The target was MraZ, a bacterial transcriptional regulator, here from the Desulfobulbaceae. Its binding site was built largely from helices, with contributions from strands and loops, and the binder was a helical miniprotein of 84 residues. All structures and binding effects described here were computed; none was measured.

Target sequence: MSEQFVRNQPSRFRGRSEHALDGKGRLNVPSRFRDVLLRDYDDRLLITPPWRNCLRIYPLPEWEKMEATLLDKEKKDPRFQKMIRYLIGGSIECQIDKNSRILLPVHLRNLLNLKKDVVMNGMGPFFEIWDKETWEAESIMTEQDFDAFDATLHDLGLF

Starting binder sequence: SKSELSKNPENREILEDLAVIFYYAGALEALRKATPEQLEKLIEAYKKYSPDQLLMFIEIAAADGGGGSDDEILNALLSFLIDN

Predicted complex (target, then binder):
Amino acid sequence: MSEQFVRNQPSRFRGRSEHALDGKGRLNVPSRFRDVLLRDYDDRLLITPPWRNCLRIYPLPEWEKMEATLLDKEKKDPRFQKMIRYLIGGSIECQIDKNSRILLPVHLRNLLNLKKDVVMNGMGPFFEIWDKETWEAESIMTEQDFDAFDATLHDLGLF
Amino acid sequence: SKSELSKNPENREILEDLAVIFYYAGALEALRKATPEQLEKLIEAYKKYSPDQLLMFIEIAAADGGGGSDDEILNALLSFLIDN
């Protein structure tokens, strides 16, 4: 699902891996993700505030495009202002360091109750960081999830 | 009608992609309840925005619409997405 999320956008970050935070809150970026960043972008990243049990990491240029769009939409229609302000105001720039690590600020780790073991999950244009226990408890598709998806496809006339 | 929309092969692919996006956004039930008119607008939005933009917009609408019905949330989202 995550690697085949959408058909019209090339997948940039693919795959899932388990990692451990070090004592300072640094996290190794797998070489496959680092290679995408260095080949297609640079070392500048954006970390979103906690949203739906994870942090999202974008190449900074990709986030800047999203940010511009969100601010334009907010200006024209303020109904979603609170959430847009949460996302933009809570976002933090960071850099991948010489040792292919990123530093996760302590306040973001605390908000997410992020412990030592984490899962990195590629989502195409961005990747996610989850607490491993939360990932195992909440992100695995259930039979109920598959049934709901199939019911939706049927209701859309796709079966 | 919904069945008329899904007979077009291009629309079928778009609706499949939208189902994945809405599932990931945690808003699949709203898509399931969409009227044919709402589906036509979603198909238009799919052609205008990138998948990650759509994901973010749907997630924002689902979070901010916590007091409204699925239909009210979807209508607000669609008016927000479509520049006219």

One part of the site held the target's Met66, Leu70, Phe80, Met83 and Leu87, bordered by Trp51, Arg52, Arg56, Lys73 and Arg79. Another ran along the target's C-terminal stretch, from Met141 to Leu158. A script chose the swaps and applied them to the best design so far, called the parent. Swaps always refer to binder residues.

The first mutant combined Ile21Leu, Ile60Phe and Phe80Tyr. Ile21 had rested on the target's Phe5 and Val6, and Ile60 on its Phe80, Met83 and Leu87. The binder's own Phe80 had touched the target's Lys73, Asp77 and Phe80. According to the prediction, this mutant bound worse than the parent, and it was dropped. Leu21 made no lasting contact, Phe60 traded the target's Leu87 for Arg79, and Tyr80 kept a backbone hydrogen bond to Lys73. The binder's Glu59 also lost its salt bridge to the target's Arg52. A rigid ring may have fitted poorly at position 60, but no swap could be blamed individually.

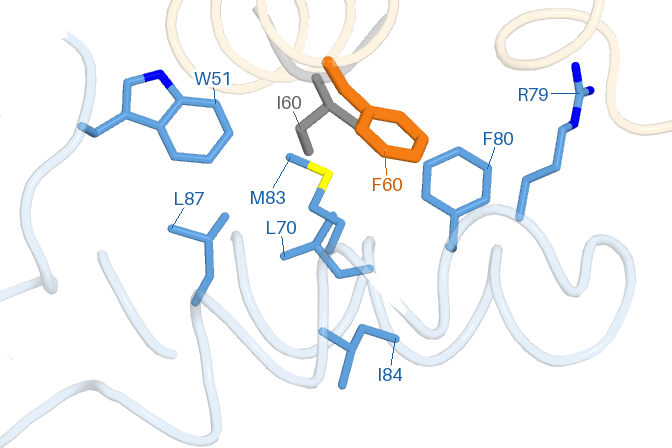
Ile60Phe near the target's Phe80, Met83 and Leu87, with the old side chain gray, the new one orange and target residues blue. In every panel, a dashed line is a polar contact in that particular model; a bond that most other predictions lack is treated as absent in the text.

The next mutant carried Phe57Ile, Asp64Arg and Asp83Glu. Phe57 had lain against the target's Thr69 and Leu70, Asp64 against its Phe80 and Met83, and Asp83 had formed a salt bridge with its Lys73. Modeling suggested that the binder lost affinity, so the parent stayed. No reliable bound arrangement emerged, leaving no contacts to interpret. Repulsion between Arg64 and the target's nearby Arg79 was one possibility.

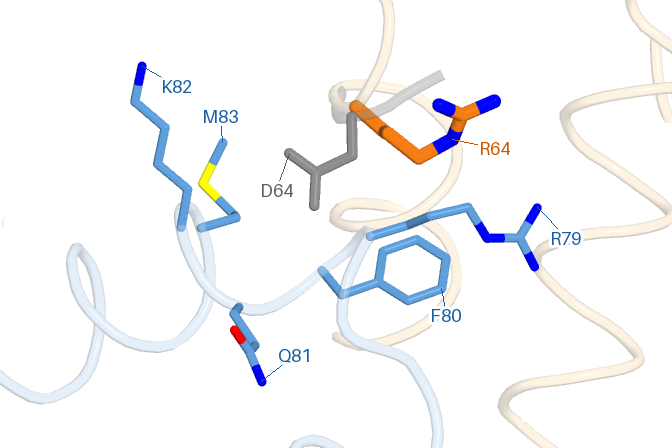
Asp64Arg beside the target's Arg79, Phe80 and Met83.

Asp64Tyr was then tried alone, again replacing the carboxylate that sat against the target's Phe80 and Met83. The swap was likely beneficial for binding, and this mutant became the parent. Tyr64 lay on the target's Arg79 and Phe80, while the binder's Ala63 and Ala76 picked up contacts with Met83 and Phe80, respectively. Stripping water from a charged group is costly when only hydrocarbon replaces it, so an uncharged side chain probably suited this greasy surface better.

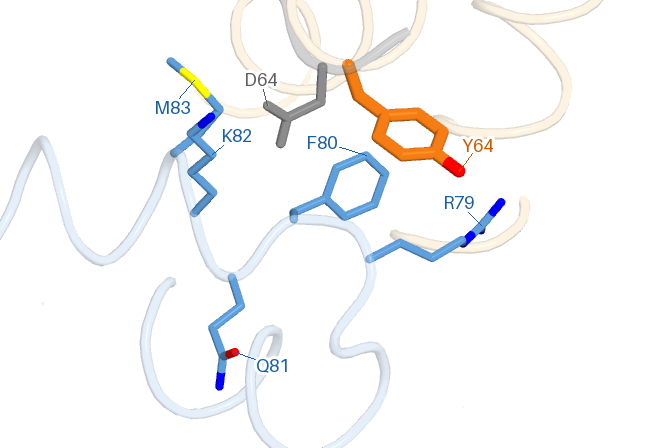
Asp64Tyr with the target's Arg79, Phe80 and Met83.

Glu59Asp shortened an acidic side chain that had hydrogen-bonded to the target's Trp51 and formed salt bridges with its Arg52 and Arg56. The mutant was predicted to bind worse than the parent and was set aside. Asp59 kept all those interactions, but the binder's Ala63 and Ala76 lost their contacts. Perhaps the shorter side chain could reach its partners only by shifting the helix. Keeping a charge does not guarantee keeping the geometry around it.

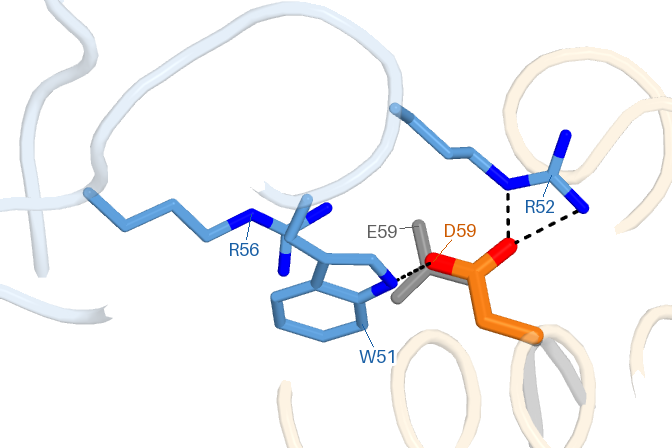
Glu59Asp among the target's Trp51, Arg52 and Arg56.

Tyr24Trp, Gln53Gly and Tyr64Phe came together. Tyr24 had touched the target's Met1, Phe5 and Met123, with a backbone hydrogen bond to Arg52. Gln53 had lain on the target's Met66 and hydrogen-bonded to Thr69, and Tyr64 had covered its Arg79 and Phe80. Modeling suggested a large loss of affinity, and the parent was retained. The mutant could not be placed on the target with confidence. Glycine tends to destabilize helices and tryptophan needs extra room, but the cause remained unresolved.

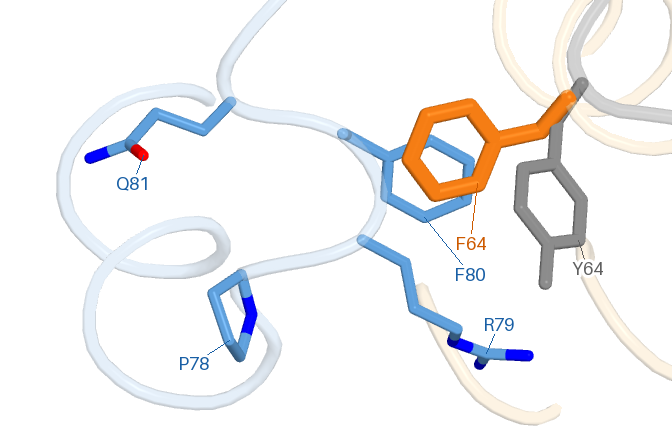
Tyr64Phe next to the target's Arg79 and Phe80.

Another mutant combined Leu5Ile, Ile60Met and Phe80Leu. Leu5 had made no persistent target contact, while Ile60 in this parent touched the target's Trp51, Phe80 and Leu87. The binder's Phe80 lay against the target's Lys73, Phe80 and Ile84. Together the swaps were likely beneficial for binding, and all were carried forward. Met60 reached the target's Trp51, Leu70, Phe80, Met83 and Ile84. Leu80 preserved the backbone hydrogen bond to Lys73, and Ile5 stayed away from the interface. Flexible, unbranched methionine plausibly filled this irregular hydrophobic pocket better, although its contribution was not isolated.

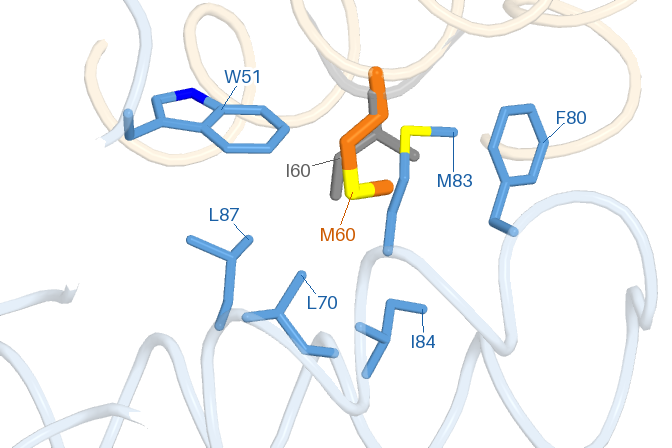
Ile60Met amid the target's Trp51, Leu70, Phe80, Met83, Ile84 and Leu87.

Tyr24Ile was paired with Ala61Arg. Tyr24 had rested on the target's Met123 and bonded through its backbone to Arg52, whereas Ala61 only grazed the target's Phe80. According to the prediction, the mutant bound far worse than the parent, and it was discarded. Ile24 still touched Met123, but the backbone bond was gone. Arg61 formed a salt bridge with the target's Asp77 while also approaching the positive Arg79, and the binder's Tyr64 came off the target's Phe80. Either the missing bond or the repulsion could have outweighed the new salt bridge.

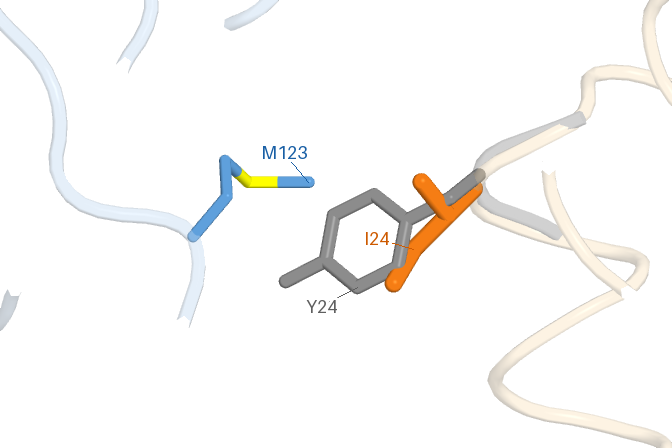
Tyr24Ile beside the target's Met123.

Leu55Glu, Glu59Tyr and Leu80Tyr followed. Leu55 had touched the target's Phe126, Glu59 had engaged its Trp51, Arg52 and Arg56, and Leu80 had lain against its Lys73 and Phe80. In the model, the binder lost much of its affinity, so the parent stood. No trustworthy complex was obtained. Removing the arginines' acidic partner and placing a charge beside an aromatic ring were both plausible costs, but they could not be separated from each other or from the swap at position 80.

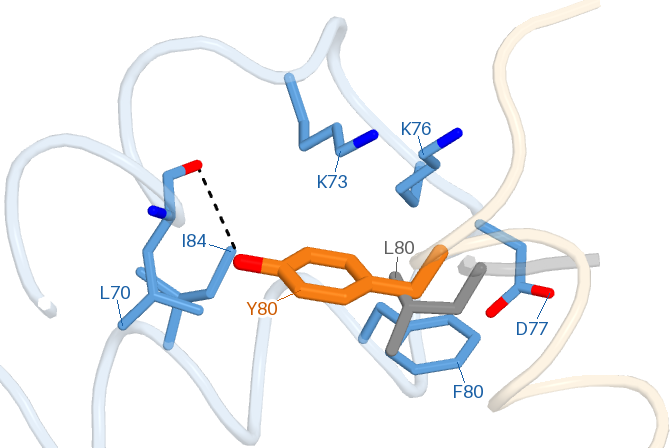
Leu80Tyr near the target's Lys73, Asp77, Phe80 and Ile84.

The next mutant carried Met56Ile and Tyr64Leu. Met56 had contacted the target's Trp51, Met66 and Leu87, and Tyr64 its Arg79 and Phe80. The pair was likely beneficial for binding, and this mutant became the parent. Ile56 kept Met66 and Leu87 while giving up Trp51. Leu64 kept Arg79 and Phe80 and added Met83. Compact aliphatic side chains may have nested more closely against the target, though the credit belonged to the pair.

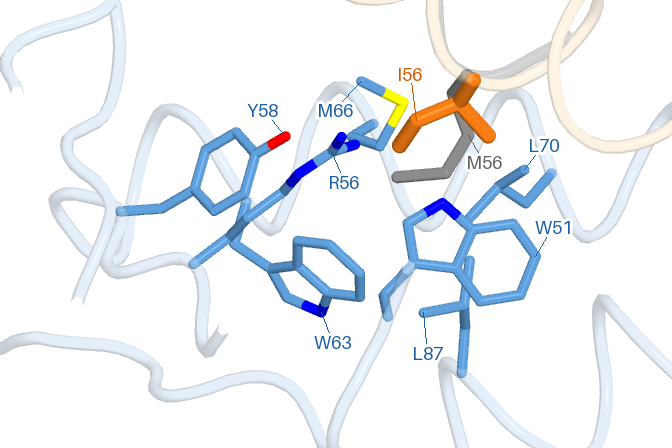
Met56Ile with the target's Trp51, Met66 and Leu87.

Ser6Ala was then combined with Leu64Tyr. Ser6 had hydrogen-bonded to the backbone of the target's Gly157, and Leu64 had touched its Arg79, Phe80 and Met83. The prediction placed this mutant's binding below the parent's, and neither swap was kept. Ala6 still touched Gly157 but could not make the bond, and the binder's Arg12 also lost its bond to that residue. Tyr64 no longer contacted Met83. This mutant alone could not show which loss mattered.

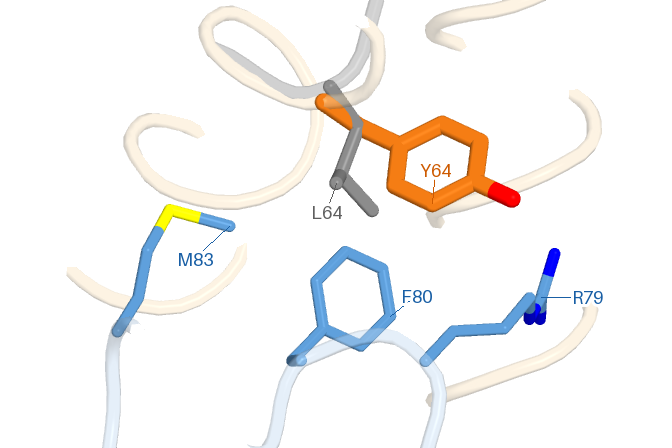
Leu64Tyr against the target's Arg79, Phe80 and Met83.

Asp52Ala trimmed a side chain that had lain against the target's Met66, Pro125 and Phe126. Modeling suggested that the binder lost affinity, and the parent remained. Of those partners, Ala52 kept only Phe126, and new contacts from the binder's Leu55 and Ala63 evidently did not compensate. Alanine was probably too small to fill the space. Aspartate near the start of a helix can also stabilize it, so removing a charge from nonpolar surroundings is not automatically helpful.

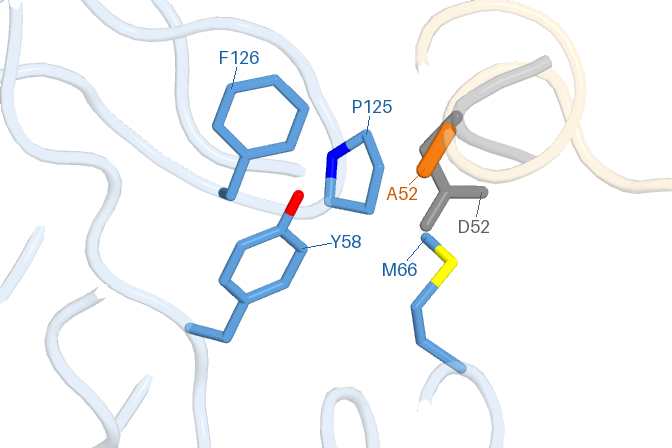
Asp52Ala near the target's Met66, Pro125 and Phe126.

Glu16Met replaced a residue that had only brushed the target's Leu158. The swap was likely neutral for binding and was not adopted. Met16 did reach the target's Leu153, Leu158 and Phe159. These residues lie at the end of the chain, where mobility may have made additional packing worth little.

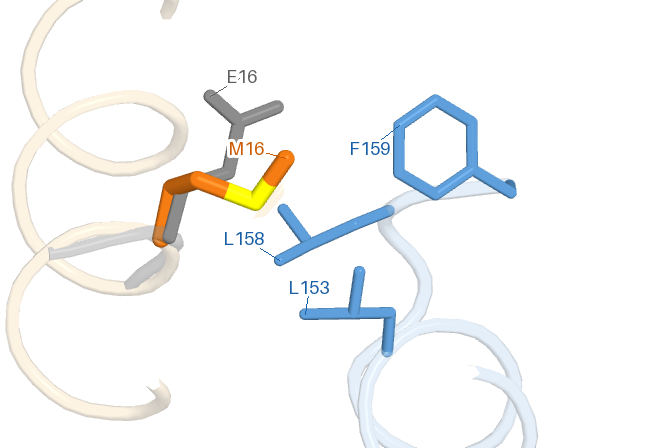
Glu16Met with the target's Leu153, Leu158 and Phe159.

Ser6Ala returned, this time with Tyr23Phe. Ser6 had bonded to the target's Gly157 backbone, while Tyr23 had lain on its Met141, Asp145 and Phe149 and hydrogen-bonded to Asp145. According to the prediction, the mutant bound about as well as the parent, which was kept. Both side chains lost their hydrogen bonds but preserved their packing. Since Ser6Ala appeared tolerable here, Leu64Tyr became the likelier cause of the earlier predicted loss.

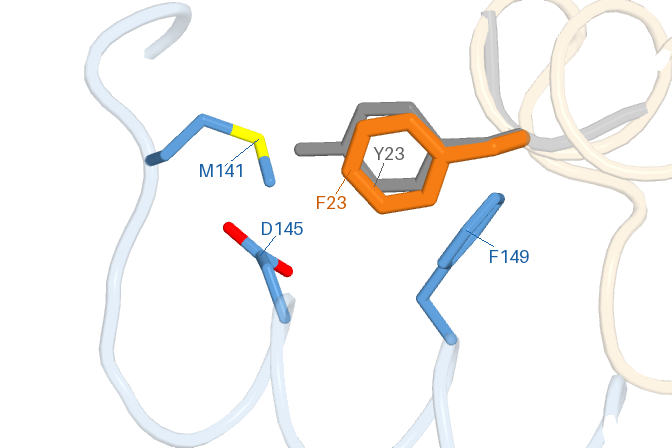
Tyr23Phe beside the target's Met141, Asp145 and Phe149.

Tyr23Phe was also tested alone, removing just the hydroxyl that had bonded to the target's Asp145. Modeling suggested that the binder retained its affinity, and the parent was unchanged. Phe23 still lay on the target's Met141, Asp145 and Phe149. The ring probably did the useful work, because an exposed hydrogen bond often gains little over bonds to water. The result also argued against the two swaps having masked each other in the previous mutant.

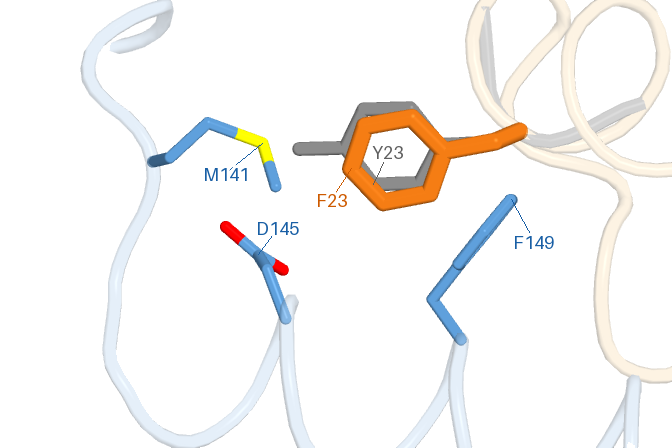
Tyr23Phe with the target's Met141, Asp145 and Phe149.

Leu28Ile was paired with Gln53Tyr. Leu28 had touched the target's Ala148, Phe149 and Thr152, and Gln53 had lain on its Met66 and Thr69, hydrogen-bonding to the latter. The pair was likely highly detrimental to binding and was rejected. Ile28 lost Ala148, while Tyr53 exchanged the Thr69 bond for bonds to the backbone of the target's Lys65 and Met66. The binder's Asp52 left the target's Phe126 and approached its like-charged Glu62, and the binder's Lys48 neared the target's Lys73. The bulky ring may have displaced the helix, although Leu28Ile could also have contributed.

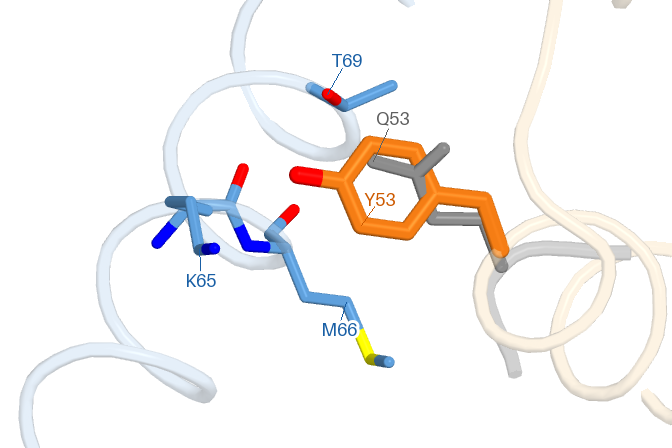
Gln53Tyr alongside the target's Lys65, Met66 and Thr69.

The best design overall was therefore the parent established by Met56Ile and Tyr64Leu. It differed from the start by Leu5Ile, Met56Ile, Ile60Met, Asp64Leu and Phe80Leu, and was predicted to bind far better, with a confidently modeled interface.

Final binder sequence: SKSEISKNPENREILEDLAVIFYYAGALEALRKATPEQLEKLIEAYKKYSPDQLLIFIEMAAALGGGGSDDEILNALLSLLIDN

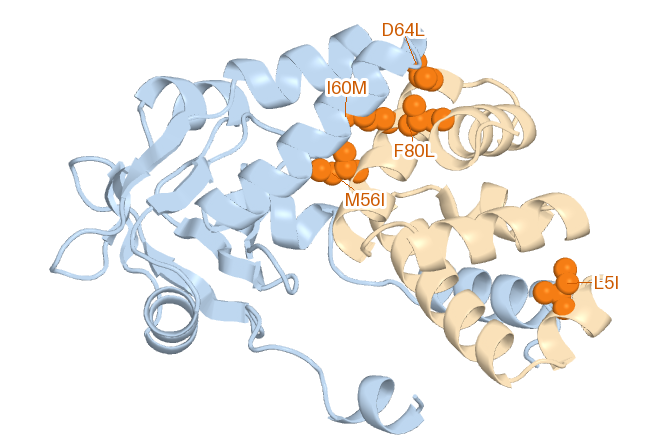
The whole final complex, with the target pale blue, the binder pale orange and side chains that differ from the start as orange spheres.

The predictions favored a binder that covered the target's Met66, Phe80, Met83 and Leu87 with well-fitted nonpolar side chains. At binder position 64, tyrosine was preferred to aspartate, and leucine appeared better still. Isoleucine at 56, methionine at 60 and leucine at 80 were favored as parts of combinations. Around that core, the models preferred glutamate to aspartate at 59, facing the target's Arg52 and Arg56, and aspartate to alanine at 52. Tyr24, Leu28 and Gln53 seemed prudent to keep, although they were only changed alongside other residues.

Along the target's C-terminal stretch, either tyrosine or phenylalanine served at binder position 23, while the hydroxyl of Ser6 and extra packing at 16 made little predicted difference. The predictions counseled against shortening the side chains at 52 and 59 and, more tentatively, against placing positive charge near the target's Arg79 or bulky rings at binder positions 53 and 60.